Side-chain substitutions in a minibinder against a Fis-type helix-turn-helix protein

The target was a bacterial Fis-type helix-turn-helix protein, or possibly one domain of it.

Target sequence: MAKLRRLSPNLKLIVRDFEIDKLHDLMQSGKVNLAIAFPDYIPDSYPIVTLFEEHHVCVASPNASIAQFPPSLADVANYPSIIASPSRPNFKGSIDDWFKQFGLKRNIVISAPCFSVVPMYLKTTDSIAFLPSRAIKGLDLIEIALEQSPDKFDVIAAWHPRYNEDALQKWVVSLLKESE

Starting binder sequence: SPDYSKAFTLFLFAKKLIERLSRILDDGEDEEAKRLLKGKRIVPILYTPGGNPEAPPAIEIQFEDIDDN

The two are predicted to dock like this:
Amino acid sequence: MAKLRRLSPNLKLIVRDFEIDKLHDLMQSGKVNLAIAFPDYIPDSYPIVTLFEEHHVCVASPNASIAQFPPSLADVANYPSIIASPSRPNFKGSIDDWFKQFGLKRNIVISAPCFSVVPMYLKTTDSIAFLPSRAIKGLDLIEIALEQSPDKFDVIAAWHPRYNEDALQKWVVSLLKESE
Amino acid sequence: SPDYSKAFTLFLFAKKLIERLSRILDDGEDEEAKRLLKGKRIVPILYTPGGNPEAPPAIEIQFEDIDDN
Repeated sequence: MAKLRRLSPNLKLIVRDFEIDKLHDLMQSGKVNLAIAFPDYIPDSYPIVTLFEEHHVCVASPNASIAQFPPSLADVANYPSIIASPSRPNFKGSIDDWFKQFGLKRNIVISAPCFSVVPMYLKTTDSIAFLPSRAIKGLDLIEIALEQSPDKFDVIAAWHPRYNEDALQKWVVSLLKESE
Repeated sequence: SPDYSKAFTLFLFAKKLIERLSRILDDGEDEEAKRLLKGKRIVPILYTPGGNPEAPPAIEIQFEDIDDN
């Protein structure tokens, strides 16, 4: 049985589908002190701090056939792949754009509704997935060595300049930098 | 276009953030946190990719006053 955790009355977490068109509009509403996002979504005029850098890794079960030899990039692209695509079964992202730079297209065989189930499918099929490197910690999965890797990406915090001197804002930024 | 694999990064970060905030708020040793959050609630909002593929994943941080009286 998992241990149940009680949250402080000073803390409330909300998880929701994102239906708001632009992050800029959220920040302009006056209710958002700070946003955590990727640089591509933040207008250049906003103050930012980089929280951490991340990258994708190609992962498989330790028993996957691809684990036996160093694969070429074409071998990886042709290998049965699992993606998570919550709104469209075959939606593709930066990994597919990256393969396209080499004239390659992934062989997607499973499209799962969320990332939490991808490790389960990896353990029951001879397949691969691309996941953020932090996602595989503590899982019985191995990283497949790549001849070339997708570009790294930053996770940033951004805020409206009106909060530059706000003590609570500064405290949150410090907390976020320590929490990566 | 949105990148759902990158969005998973924010989910993992949100989990770590909640764990960190819970420790700070329960521990009581952070005097600055106690002063700054007196009468306030910190509200992380995790936006996940939904039906709109153009909507970016994000975490926003809001503060609200605790209506205690």

All structures and effects on binding described here were computed predictions, and none was measured.

1. The first round tested R20K+P44L. R20, in the binder's first helix, lay against target L175 and formed a salt bridge with E178. P44, in its first strand, touched target L11 and shared a backbone hydrogen bond with I14. The pair was predicted to strengthen binding and became the incumbent. K20 kept the salt bridge and reached target S179, while L44 bonded to the backbones of target K12 and I14. Leucine supplies the amide hydrogen that proline lacks, which may have improved strand pairing, although neither substitution was tested alone.

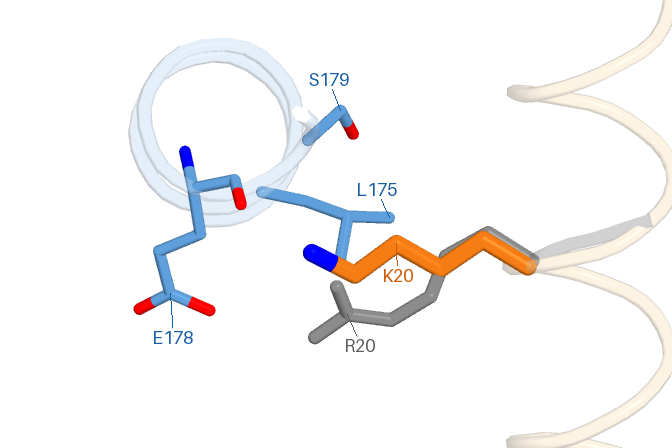
R20K beside target L175, E178 and S179, with the old side chain gray, the new one orange and target residues blue. Each close-up shows one of several predicted models, with close polar atoms joined by dashes; only those that persist from model to model count as bonds in the text.

2. Y4N replaced a tyrosine in the binder's opening loop that rested on target P86 and F115. Predicted binding was essentially unchanged, and the incumbent stayed. Asparagine kept both contacts and bonded to the backbone of target A84, a gain perhaps offset by a lost bond between binder D3 and the backbone of target S94.

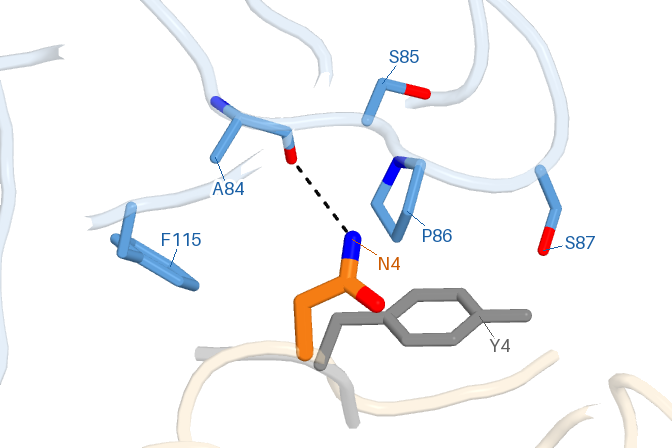
Y4N near target A84, P86 and F115.

3. L21N+E64D altered a first-helix leucine that touched target L11, W171 and L175, and a second-strand glutamate paired with target K12. Binding was predicted to weaken greatly, and both were discarded. The binder shifted, and although D64 preserved the salt bridge, N21 retained only target L175. A polar amide in this hydrophobic patch was the likelier cause.

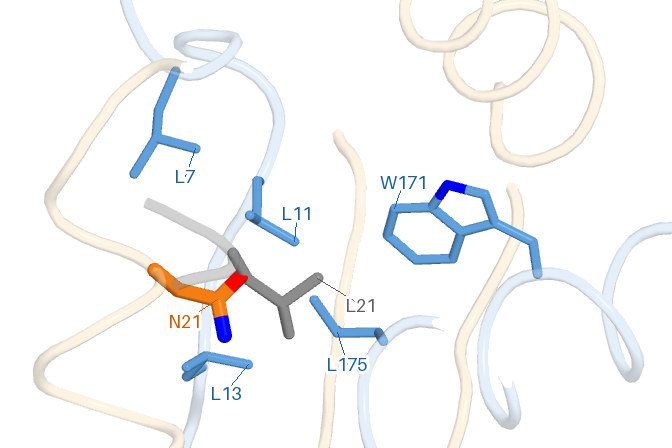
L21N among target L11, W171 and L175.

4. In K20R+T48P, the outgoing lysine had contacted target L175, E178 and S179, and the first-strand threonine had bonded to the backbone of target R16. The variant was predicted to bind about as well as the incumbent and was not adopted. Arginine kept the salt bridge, suggesting that either positive residue served. Proline gave up the bonds to target R16, and the contacts did not explain why this cost so little.

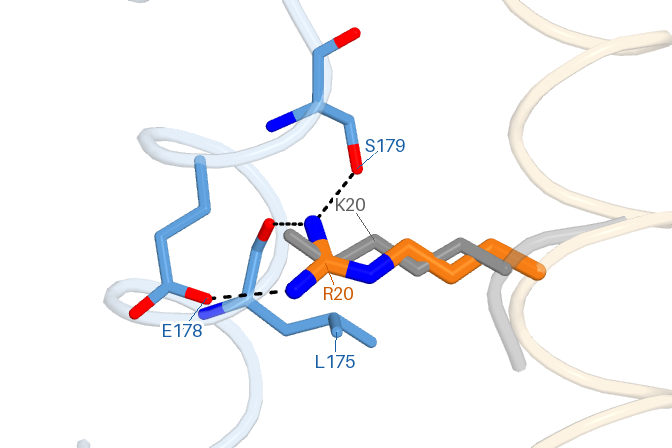
K20R beside target L175, E178 and S179.

5. P57A removed a second-strand proline that leaned on target F38. This single substitution was predicted to strengthen binding and was carried forward. Alanine touched target I20 instead, while binder L10 gained target V155 and binder L25 gained target N10 and L11. Removing the rigid ring may have let the binder settle more favorably.

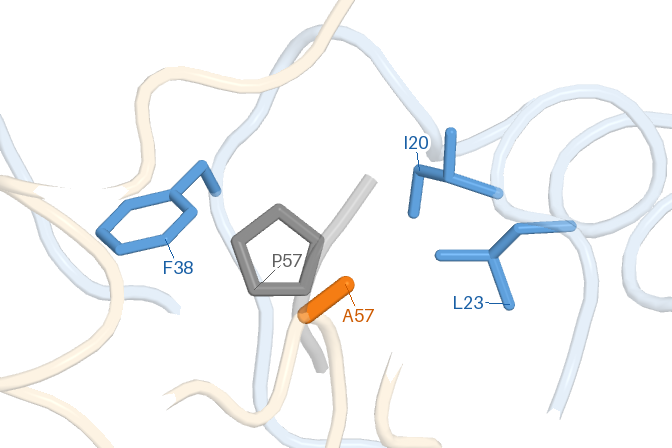
P57A with target I20, L23 and F38.

6. Next came I18V+S22G+V43I+E64Y. In the first helix, I18 touched target L13 and S22 only grazed the target. In the strands, V43 lay on target K12 and I14, and E64 paired with that lysine. Predicted binding scarcely moved, and the incumbent remained. V18 and G22 made marginal contact, I43 kept target I14, and Y64 had no lasting partner. The salt bridge to target K12 therefore appeared dispensable.

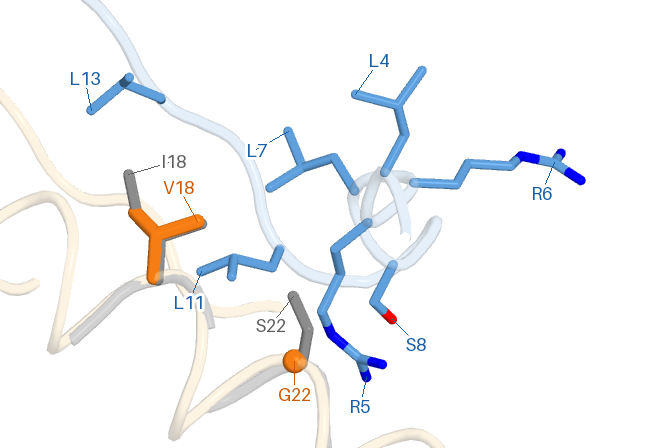
S22G and I18V near target L7, S8, L11 and L13.

7. P2S+F8L+I18R+A57E changed P2 and A57, both against target I20, along with I18 on target L13 and the first-helix F8 on target F115, P132 and A135. The set was predicted neither to strengthen nor to weaken binding and was set aside. S2 merely brushed target Y41, but the other three kept their partners, which probably accounted for the tolerance.

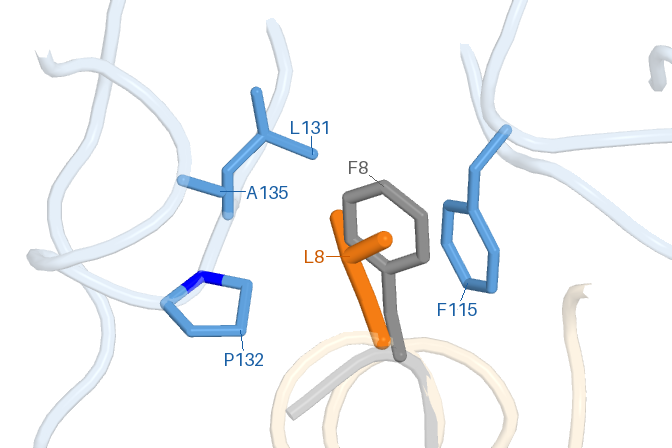
F8L against target F115, P132 and A135.

8. K6Q+I66H exchanged a first-helix lysine lying on target F38 and F153 and a tail isoleucine that skimmed target N10. With predicted binding level, the incumbent was retained. Q6 touched the same aromatic rings, and H66 hydrogen-bonded to target N10. Packing seemed to matter more than charge at binder position 6.

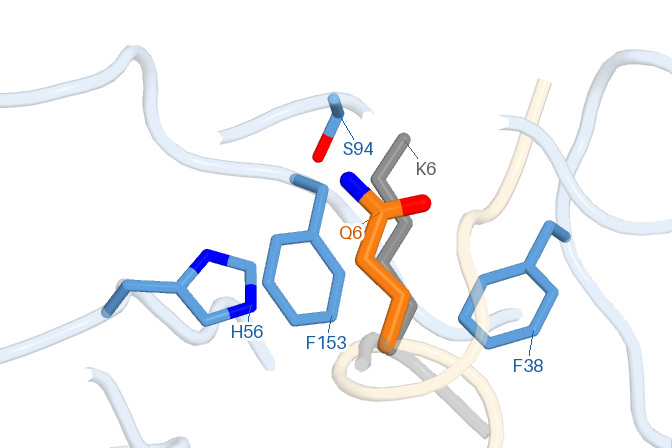
K6Q near target F38, H56 and F153.

9. F8E+D26G+L44F+I61Y spanned the first helix and both strands. F8 had touched target F115, P132 and A135, D26 had bonded to target S8, L44 had rested on target L11, and I61 on target L34, V172 and L176. The combination was predicted to weaken binding sharply and was rejected. E8 lost target P132, G26 made no stable contact and Y61 lost target L176, whereas F44 added target L13. Polar groups on nonpolar surfaces at binder positions 8 and 61 were plausible causes, though neither was isolated.

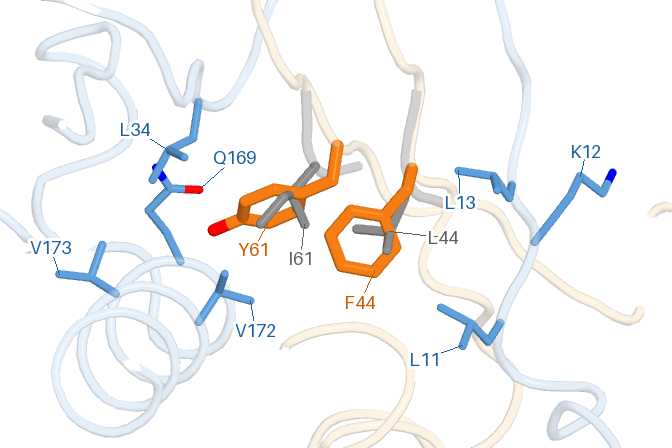
I61Y and L44F with target L11, L13, L34 and V172.

10. S5A removed the hydroxyl from a loop serine that touched target H56. No appreciable change in binding was predicted, and the incumbent stood. Alanine hydrogen-bonded to the same histidine through its backbone, so the hydroxyl was apparently unnecessary.

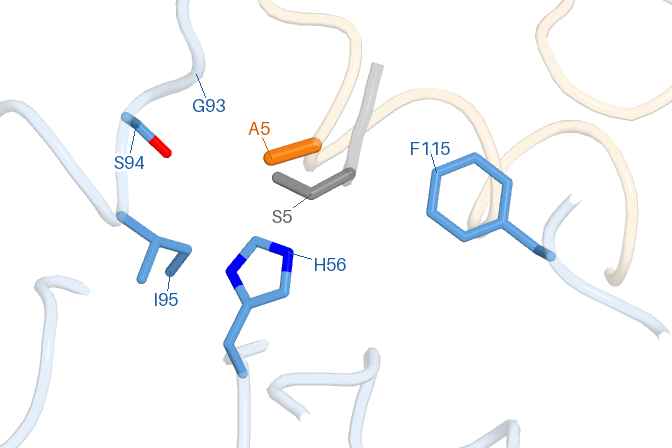
S5A near target H56, S94 and F115.

11. Y4K+S5L+T48N+I61F replaced Y4 on target P86 and F91, S5 on target H56, T48 along target V15, R16 and F18, and I61 on target L34, V172 and L176. Modelled binding stayed much the same, and none was kept. K4 moved to target F115, and L5 reached a pocket that included target I95, F130 and P132. N48 preserved the strand pairing, and F61 kept target L34 and V172. Gains and losses may have cancelled.

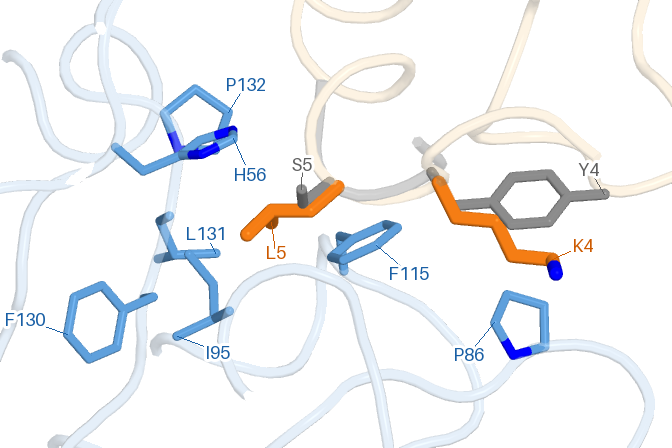
S5L and Y4K among target H56, P86, I95, F115 and P132.

12. S5A+Y47F+P56V+E60A involved S5 beside target H56, the first-strand Y47 on target R16, F18 and L26, the loop residue P56 with no regular partner, and the second-strand E60 on target V32. Together they were predicted to strengthen binding, and all four entered the incumbent. F47 added target L23, A5 bonded to target H56, V56 grazed target F38 and A60 kept target V32. Phenylalanine may have suited the leucine-lined patch better than tyrosine, but the credit could not be assigned, and S5A alone had been neutral.

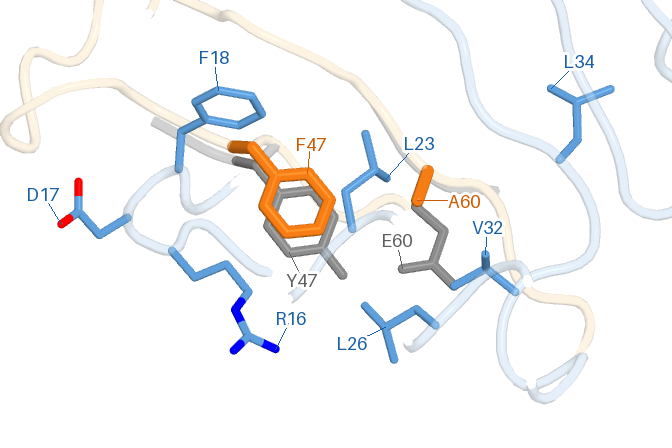
Y47F and E60A with target R16, F18, L23, L26 and V32.

13. K20T+A33L+I61H+E64Y changed K20 on target L175 and E178, the second-helix A33 on target W171, I61 paired with target N33 and L34, and E64 bridged to target K12. Predicted binding weakened severely, and the incumbent held. The binder changed position, with L33 still on target W171 but the other three scarcely in contact. Because E64Y had been tolerated earlier, suspicion fell on the polar histidine, which lost the strand pairing, and on the missing charge at binder position 20.

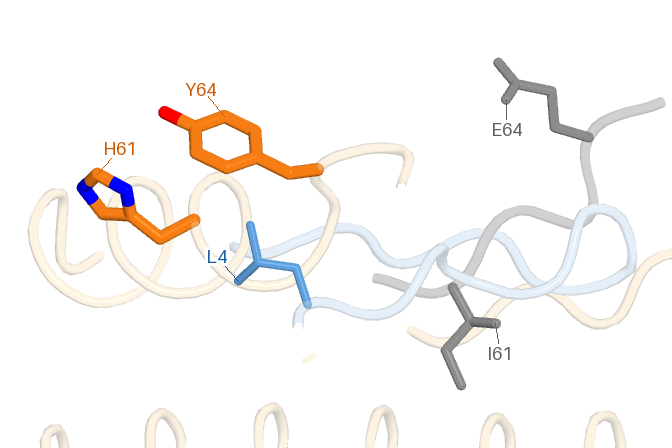
I61H and E64Y near target L4, with the earlier binder superimposed on the variant's pose.

14. K6R substituted the lysine resting on target F38 and F153. It was predicted to leave binding about where it was and was not retained. Arginine kept both contacts and added a salt bridge with target D40, whose benefit may have been cancelled by the cost of stripping water from the charges.

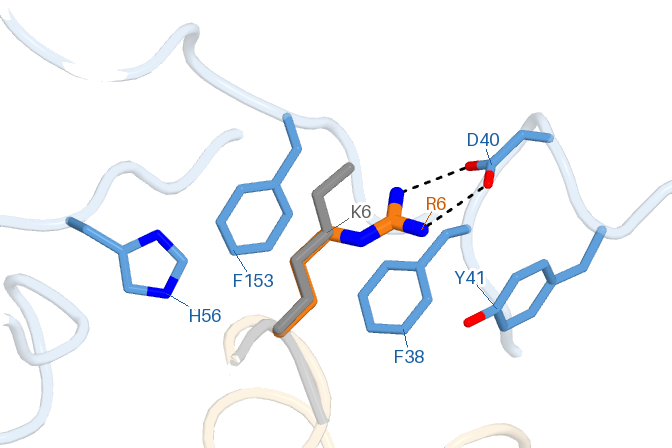
K6R beside target F38, D40 and F153.

15. L10A+I18A+L25K+F47L altered four hydrophobic residues. Along the first helix, L10 touched target F38 and V155, I18 target L13, and L25 target S8, N10 and L11, while F47 covered target R16, F18, L23 and L26. The variant was predicted to weaken binding by a wide margin and was dropped. A10 and K25 had no persistent partners, A18 only skimmed target L11, and L47 kept just target F18. The cumulative loss of nonpolar packing was the probable reason.

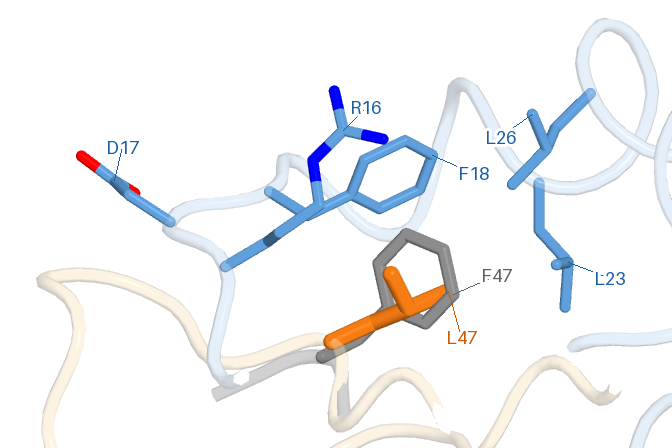
F47L with target R16, F18, L23 and L26.

16. A7H+L44Y enlarged a first-helix alanine that barely reached target F38 and the strand leucine on target L11. Predicted binding was comparable, so the incumbent continued. H7 lay against target F38 and bonded to Y41, but the binder's opening loop lost contacts, possibly offsetting that gain. Y44 moved to target L13 with its backbone bonds intact, suggesting that these mattered more than the side chain.

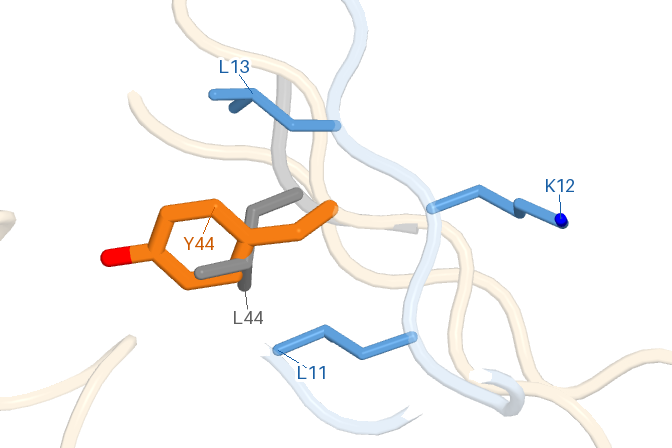
L44Y beside target L11, K12 and L13.

17. F8L+I24V trimmed two first-helix residues, F8 on target F115, P132 and A135, and I24 on target W171 and L175. The predicted effect on binding was negligible, and neither was adopted. L8 kept the same partners and V24 kept target W171, so somewhat smaller hydrophobic residues seemed adequate here.

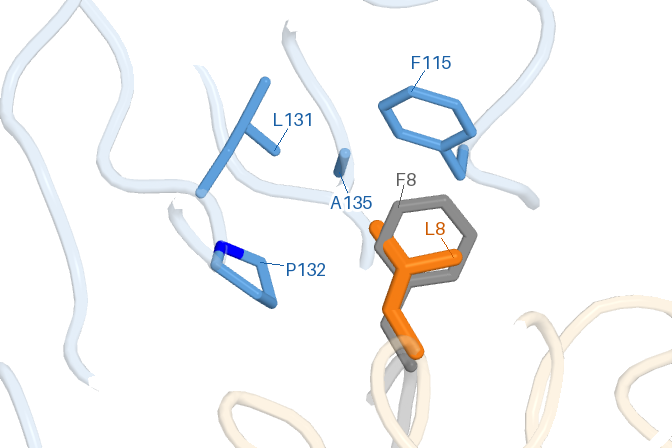
F8L among target F115, L131, P132 and A135.

18. T48H replaced the threonine that paired with target R16 and F18 and also bonded through its side chain to the backbone of that arginine. Binding was predicted to remain similar, and the incumbent was kept. Histidine lost the side-chain bond but preserved the pairing, consistent with a permissive position at the strand's end.

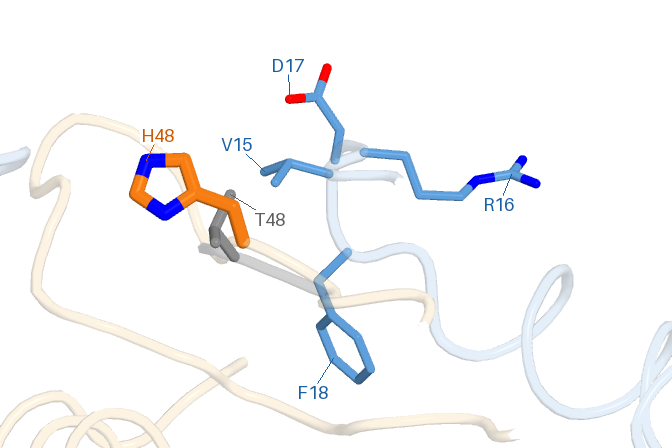
T48H alongside target V15, R16, D17 and F18.

The best design was the incumbent from round 12, carrying S5A+R20K+P44L+Y47F+P56V+P57A+E60A. Together these substitutions were predicted to strengthen binding greatly relative to the start, and the interface was modelled with confidence.

Final binder sequence: SPDYAKAFTLFLFAKKLIEKLSRILDDGEDEEAKRLLKGKRIVLILFTPGGNPEAVAAIAIQFEDIDDN

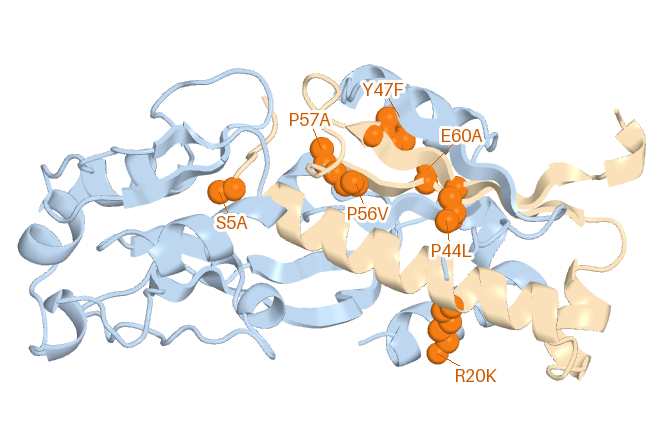
The final complex, with the target pale blue, the binder pale orange and side chains that differ from the start as orange spheres.

The predictions favored a binder that paired two strands with the target's backbone, using positions 42 to 48 along target N10 to F18, and 59 and 61 along target N33 to I36. They favored a free backbone amide at binder position 44 and alanine over proline at 57. The preferred designs had an aromatic ring at 47, facing target F18, L23 and L26, and a nonpolar residue at 61 against target L34.

On the helices, the predictions favored hydrophobic side chains at binder positions 8, 10, 21 and 25, covering target F115, F38, L175 and L11. Binder F13, L36, L37 and F63 also made extensive contact but were never varied. Lysine or arginine at binder position 20 suited target E178, whereas binder positions 4, 5, 6, 48 and 64 were permissive, and extra polar contacts brought little. The changes to avoid, as inferred from combined substitutions, were polar or charged residues at binder positions 8, 21, 25 and 61, and shrinking several packing residues to the point of losing their contacts.